The target is a tetracycline repressor-like C-terminal domain-containing protein from Catenibacillus scindens, possibly just one domain of it.

Target sequence: MPRGSEELTNARKEEIFLALLKREHDAWIADIEEMMCQNTSIDAEAFAETMARILEKRGCMLKLMSMSIYDMEVNSRLENLLDFKKSYAGAFDALAGCLEKFFPVMTDKDRKEFLYSFFPFLFGIHPFTTHTEKQLAAMKQAGIKEGDCTIFELAKPFLLRLLKSFL

The site is mostly helical. It combines the target's nonpolar I16, F17, L20 and L64 with charged residues such as R12, K13, K22, R23 and K63. The binder is an 81-residue helical minibinder.

Starting binder: EKSNNLTEKIVDLLEELDDITDEQFEKIMPVFKRLLKMFKEFSKASKKGKEKSKKEYEKAEEKIEEELLKILEKIAKKQKQ

In silico complex, binder last:
């Protein structure tokens, strides 16, 4: 399909979603940089709590991230993948710098391993923490009782356990 | 908090929309470009230690998000007709 014939409505909505995700990632990067500026030092529990509070306010980012995994698996458009990878790299670099500042005992390998565990977790948070009334009804009919954990309640213990594994 | 609610409404409304015409896309994307440009300008100013600009950025961001939401709501209303 020629690139100049993008009359498909799904392609247009996908571009808008990508623009929103890029903005959300940039805002998250700014939150991380602010945490670094406001703290000379931070221990593992305070880091986990602060980051979980940041993520709690970034519910829209987490929703958009969960949607982008599906697009990456079934959509082969190079332009969208490149834009996503650039946004991903920016957030990855900001977090790596944050870990380097606060936890210098972690090696470059440790920081990469932390982030390769954390980012898959981020892509999965939204569907486990946010449900429509229809989704809750279907879960109830299927016998699934879980569905009222908050982003903070999932993220803080995960981050703390993951971080401590390298300290 | 308030900007997270507006952004979430925008995403939810976009998910519900069917087709978006080229004309509708051309109305939406300039608003997004202004939002992205403003964030780049804020990021540059923030690195220079201008803390006052964070609050001014958030207020300006909110106004742009409200403009975008109004455009999307009009599109959604037209699609129901």
């Amino acid at each position: 399909m020629p690139r100049g014939s993008e009359e498909l409505t799904n392609a247009r909505k996908e571009e808008i979603f990508l623009a929103l995700l890029k903005r959300e990632h940039d805002a998250w990067i700014a939150d991380i940089e602010e945490m670094m500026c406001q703290n000379t030092s931070i221990d593992a529990e305070a880091f986990a709590e602060t980051m979980a509070r940041i993520l709690e306010k970034r519910g829209c980012m987490l929703k958009l991230m969960s949607m982008s995994i599906y697009d990456m698996e079934v959509n082969s458009r190079l332009e969208n993948l490149l834009d996503f990878k650039k946004s991903y790299a920016g957030a990855f670099d900001a977090l790596a710098g944050c870990l380097e500042k606060f936890f210098p005992v972690m090696t470059d390998k440790d920081r990469k391993e932390f982030l390769y565990s954390f980012f898959p977790f981020l892509f999965g948070i939204h569907p486990f923490t946010t449900h429509t009334e229809k989704q809750l009804a279907a879960m109830k009919q299927a016998g699934i009782k879980e569905g009222d954990c908050t982003i903070f309640e999932l993220a803080k213990p995960f981050l703390l356990r993951l971080l401590k594994s390298f300290l | 908090e308030k900007s997270n609610n507006l952004t979430e409404k925008i995403v939810d409304l976009l998910e519900e929309l069917d087709d978006i015409t080229d004309e509708q896309f051309e109305k939406i994307m300039p608003v997004f470009k202004r939002l992205l440009k403003m964030f780049k300008e804020f990021s540059k100013a923030s690195k220079k230690g201008k803390e006052k600009s964070k609050k001014e950025y958030e207020k300006a961001e909110e106004k742009i998000e409200e403009e975008l939401l109004k455009i999307l709501e009009k599109i959604a209303k037209k699609q129901k007709q």

The structures are computed, and every verdict on binding is a prediction from the modeled interface, not a measurement. Each variant is compared with its parent, the best design so far.

## Variant 1

Q: What does T21S do in the loop after the binder's first helix?

A: It brings a large predicted gain and becomes the parent. Neither threonine nor serine holds a steady target contact, so no direct interaction explains this. The pose shifts: binder V11 gains packing against target F17 and binder L14 against target K13, while other packing is lost. Removing a methyl group may let the loop settle differently.

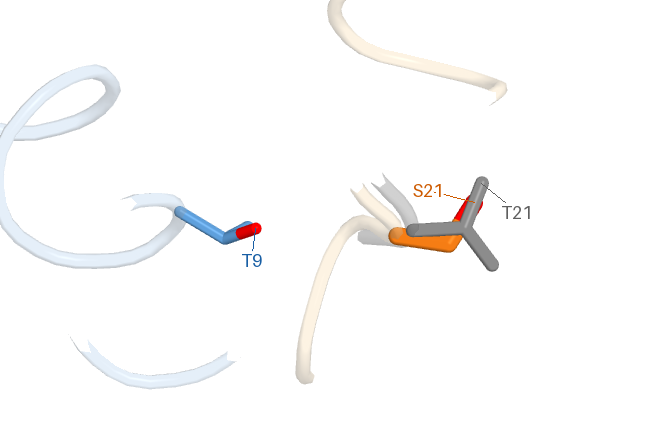
T21S near target T9, with the old binder laid onto the new pose, the old side chain gray, the new one orange and target residues blue. Each close-up shows one of several predicted models, with close polar atoms joined by dashes; the text follows the consensus of the predictions, so the two can differ.

## Variant 2

Q: How does F39H, in helix 2, affect binding?

A: Predicted affinity is essentially unchanged, and the parent stays. Phenylalanine packs against target L20 and R23. Histidine keeps R23 and trades L20 for packing and a hydrogen bond with target D26, plausibly an even exchange.

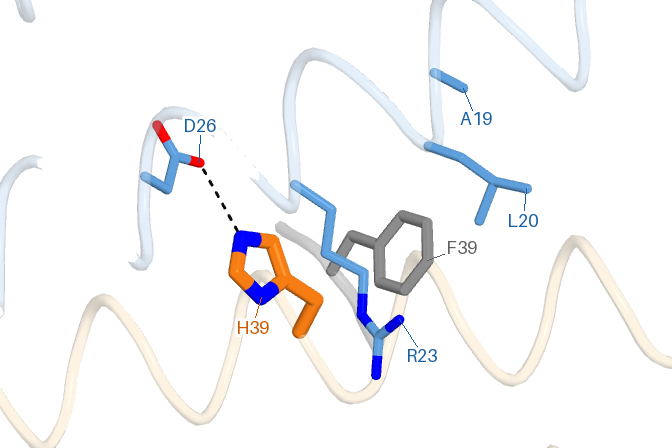
F39H with target A19, L20, R23 and D26.

## Variant 3

Q: What follows from F25Y, which adds a hydroxyl in helix 2?

A: A large predicted loss follows, so F25 remains. Phenylalanine lies against target T9 and R12. Tyrosine meets target R12, E15 and I16 and hydrogen-bonds to N80, but the pose shifts, and the packing that binder V11 and L14 gained with T21S disappears. The new bond may not repay that rearrangement.

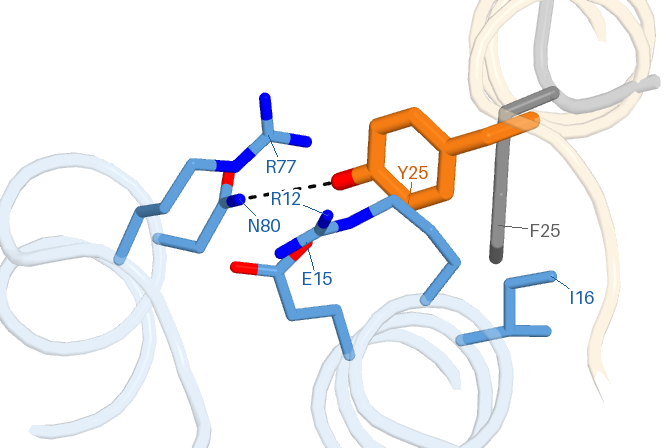
F25Y with target R12, E15, I16, R77 and N80, the old binder laid onto the new pose.

## Variant 4

Q: How does the binder fare with V11I in helix 1?

A: The mutation is expected to reduce affinity sharply and is dropped. Valine nestles against target F17, K63 and L64. Isoleucine exchanges F17 for target C60 as the pose moves, suggesting that even one extra carbon changes how the helix sits.

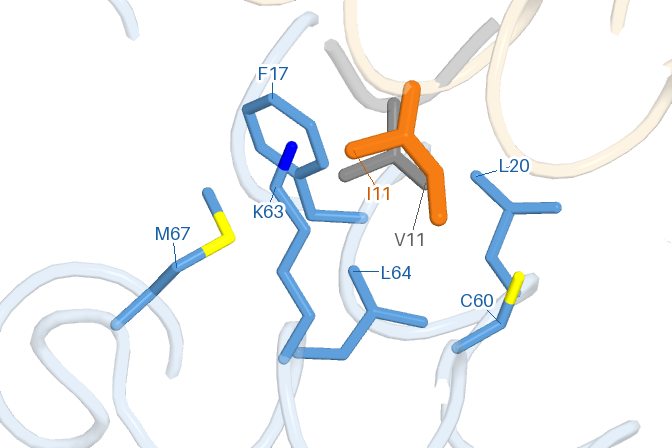
V11I among target F17, L20, C60, K63, L64 and M67.

## Variant 5

Q: What is the effect of E61L in helix 3?

A: The result is a predicted loss, and the parent is kept. Glutamate forms a salt bridge with target R23, whereas leucine makes no lasting target contact. Losing that charge pair is the likely cost.

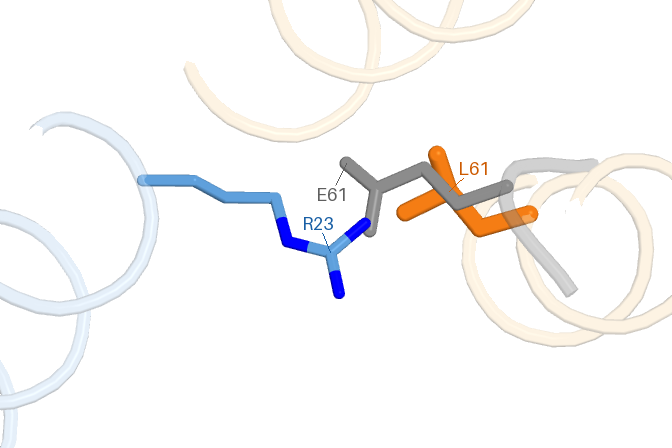
E61L beside target R23.

## Variant 6

Q: What happens when L14A in helix 1 is paired with L17I in the loop?

A: The pair gives a large predicted loss and is discarded. In the parent, L14 packs against target K13, I16 and F17, and both leucines make backbone hydrogen bonds with K13. The variant cannot be placed reliably. Alanine offers far less nonpolar surface, but this pairing cannot separate the two effects.

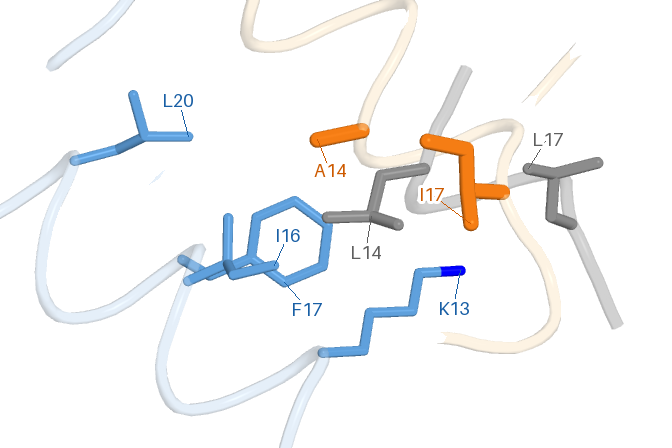
L14A and L17I with target K13, I16, F17 and L20.

## Variant 7

Q: What comes of combining V11T in helix 1 with L17K in the loop?

A: Predicted affinity falls steeply, so neither is kept. No dependable binding arrangement emerges. Threonine adds a hydroxyl where valine meets target F17 and L64, and lysine puts a positive charge near target K13. Either could be responsible.

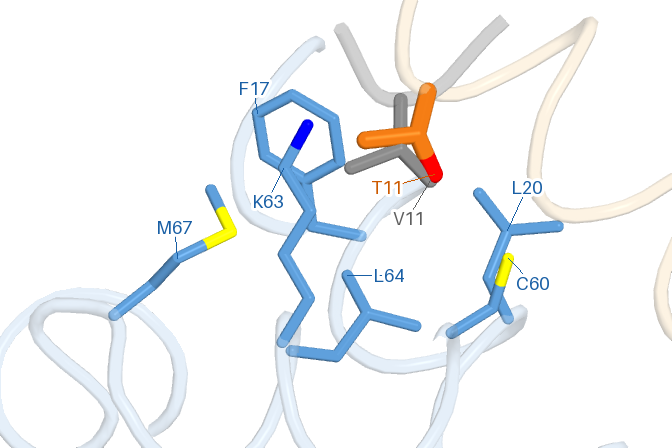
V11T with target F17, L20, C60, K63, L64 and M67.

## Variant 8

Q: How do L17W in the loop and D22H in helix 2 perform together?

A: They are expected to reduce affinity greatly, and the parent stands. Binder L17 has a backbone hydrogen bond with target K13, while binder D22 only grazes target R12. The variant's placement is too uncertain to show whether tryptophan's bulk or the lost negative charge matters more.

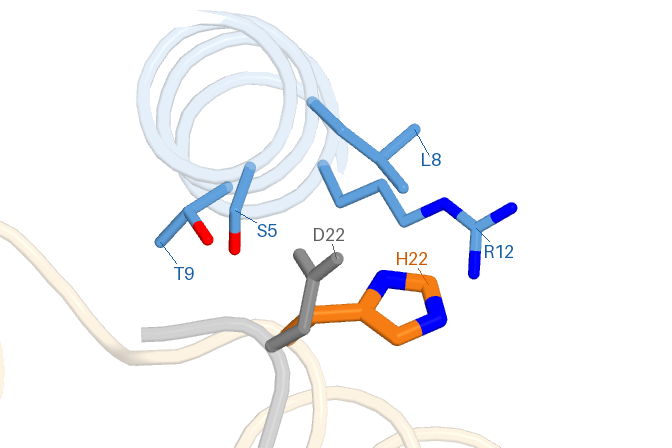
D22H near target S5, L8, T9 and R12.

## Variant 9

Q: What about L14R in helix 1 with S21A in the loop?

A: This is a large predicted loss, and both are set aside. The model finds no convincing pose. Binder S21 has no steady contact to lose, while arginine brings charge to leucine's place against target K13, I16 and F17. That makes L14R the likelier cause, though S21A could alter the loop.

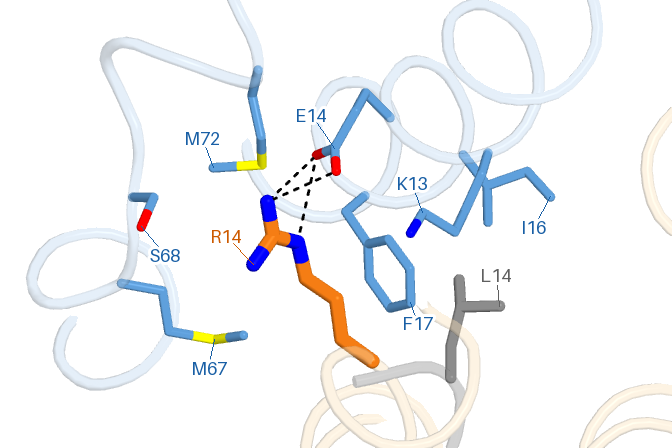
L14R with target K13, E14, I16, F17, M67, S68 and M72.

## Variant 10

Q: What does L14Y do on its own in helix 1?

A: It is expected to reduce affinity substantially, so leucine stays. Tyrosine still packs against target K13, I16 and F17, but loses the backbone hydrogen bond with K13. Hydrogen bonds from binder N4 and I20 also vanish. Together with the alanine and arginine variants, this suggests that the position needs leucine's size and shape.

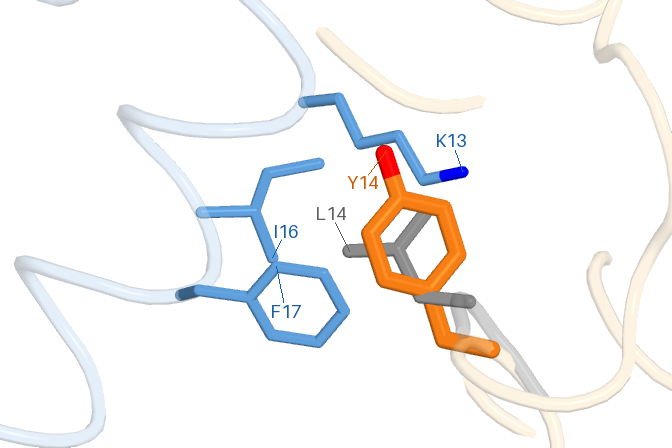
L14Y against target K13, I16 and F17.

## Variant 11

Q: How does D22S in helix 2 fare alongside E58I in helix 3?

A: The outcome is a predicted loss, leaving the parent in place. Binder D22 and E58 lightly touch target R12 and R23, respectively. Serine only brushes target S5, L8 and R12, and isoleucine has no steady contact. Removing two acids near arginines may weaken electrostatic attraction, though their separate shares are unknown.

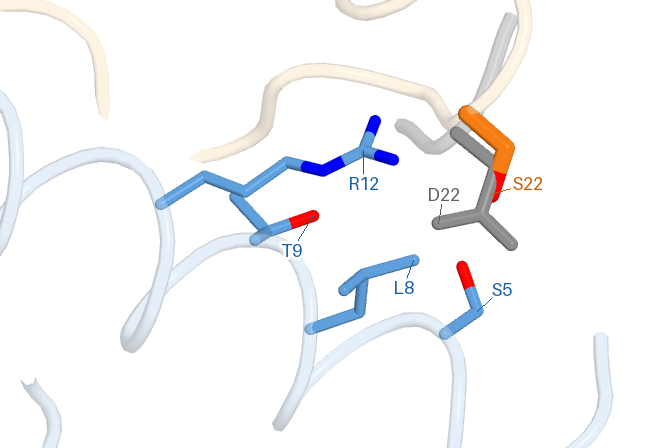
D22S near target S5, L8, T9 and R12.

## Variant 12

Q: What results from E15N in helix 1 plus F25A in helix 2?

A: A large loss is predicted, and neither carries forward. Binder E15 has a salt bridge with target K63, a backbone hydrogen bond with K13 and packing against M67; asparagine merely skims target F17 and M67. Alanine loses the ring's contacts with target T9 and R12. New salt bridges elsewhere apparently cannot compensate for the combined losses.

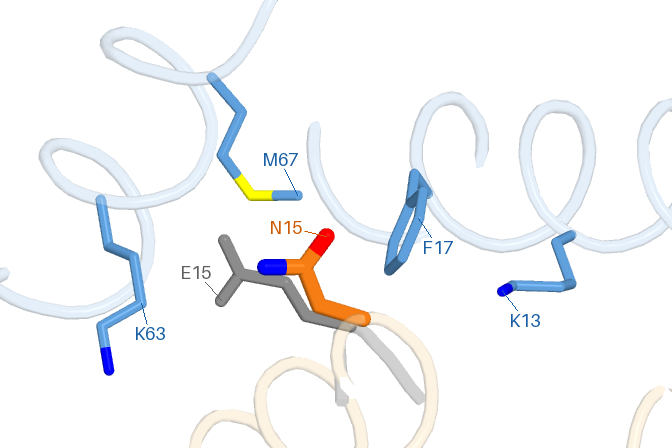
E15N with target K13, F17, K63 and M67.

## Variant 13

Q: How does an aromatic mutation, E61Y, behave in helix 3?

A: It produces a large predicted loss, so glutamate is retained. Tyrosine packs against target R23 in place of the salt bridge, and the pose shifts. Both leucine and tyrosine fall short here, pointing to a preference for negative charge.

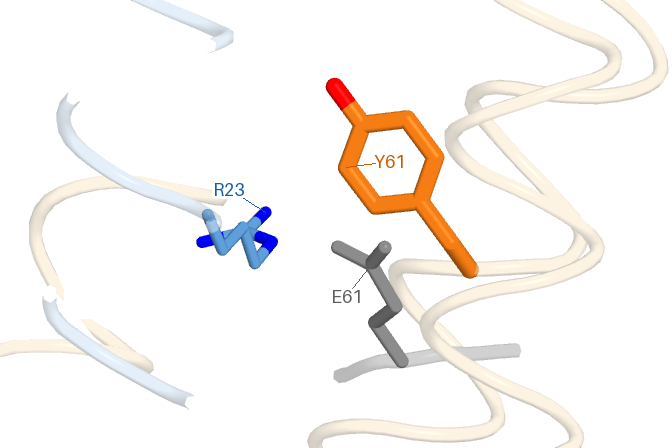
E61Y beside target R23.

## Variant 14

Q: What happens with L17I in the loop and L36E in helix 2?

A: The pair is expected to enhance affinity and becomes the new parent. Isoleucine keeps leucine's backbone hydrogen bond with target K13. Binder L36 scarcely reaches target A19, whereas glutamate forms a salt bridge with target K22. The pose shifts too, bringing binder I10 against target L20, while binder V11 leaves target F17.

The salt bridge is a plausible contributor, but neither mutation is tested alone. Since L17I is tolerated here, L14A becomes the stronger suspect in variant 6.

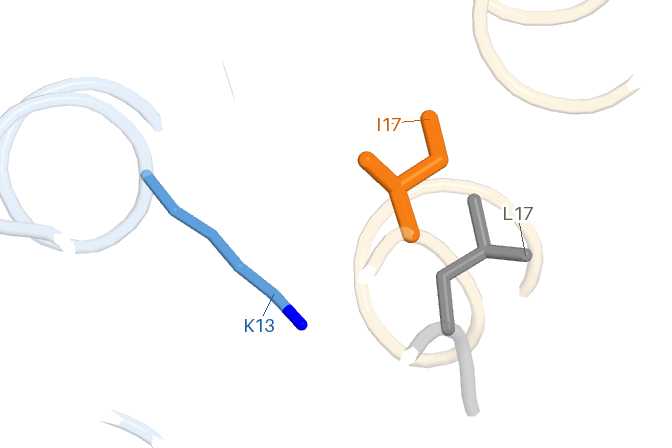
L17I beside target K13.

## Variant 15

Q: What do S3N and N4S do at the start of helix 1?

A: Predicted binding holds about level, and the parent is unchanged. Binder position 3 has no steady contact either way. Binder N4 hydrogen-bonds to the backbone of target K57, which serine only brushes, so that bond appears dispensable.

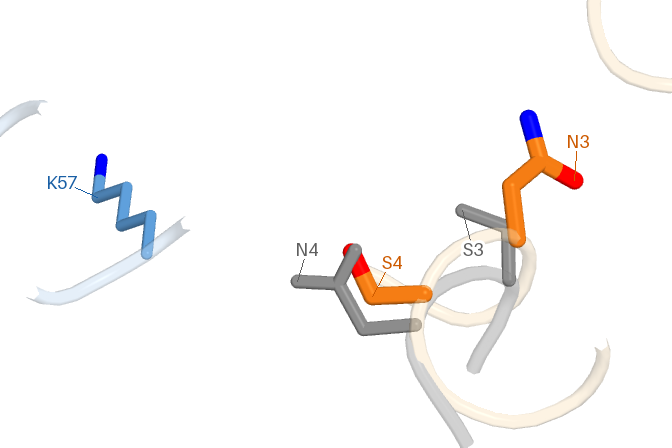
S3N and N4S near target K57.

## Variant 16

Q: What is the effect of D19K in the loop with K54R in helix 3?

A: There is no appreciable predicted change, and the pair is not adopted. Aspartate grazes target N10, while the new lysine rests on target T9. Binder position 54 has no steady contact before or after. The binder's N4 hydrogen bond and K47 salt bridge disappear at little apparent net cost.

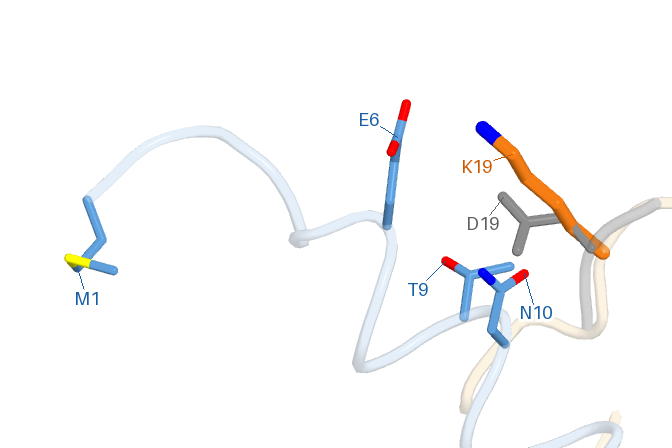
D19K with target M1, E6, T9 and N10.

## What the predictions favor

The best design is variant 14, carrying T21S, L17I and L36E, with a large predicted gain over the start.

Final binder: EKSNNLTEKIVDLLEEIDDISDEQFEKIMPVFKRLEKMFKEFSKASKKGKEKSKKEYEKAEEKIEEELLKILEKIAKKQKQ

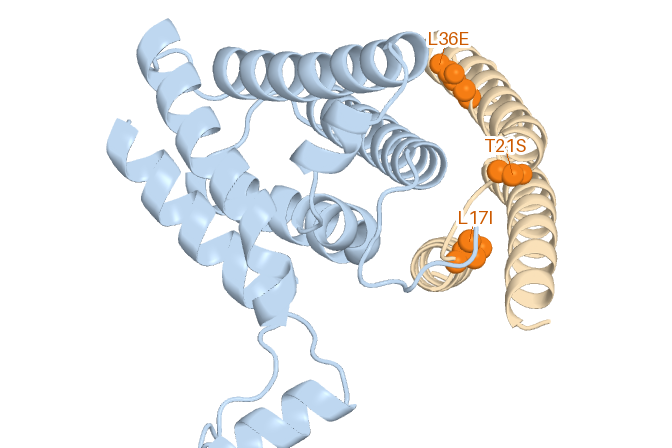
The final complex, with the target pale blue, the binder pale orange and side chains that differ from the start as orange spheres.

The predictions favor closely fitted nonpolar side chains at the center: binder V11 against target K63 and L64, L14 against target K13, I16 and F17, and F25 against target R12, E15 and I16. Binder I20 and F32 also cover target I16, though neither is varied. In the loop, the favored design has serine at 21 and isoleucine at 17, whose backbone bonds to target K13.

Around this center, the models favor acids facing the target's positive charges. Binder E61 with target R23 has the most direct support. The pairings of binder E15, D22 and E36 with target K63, R12 and K22, respectively, are tested only in double mutations. Binder positions 3, 4, 19, 39 and 54 tolerate the substitutions tried.

The changes to avoid, by these predictions, are enlarging V11 or F25, replacing L14 with a small, charged or aromatic residue, and removing the acids that face the target's arginines and lysines.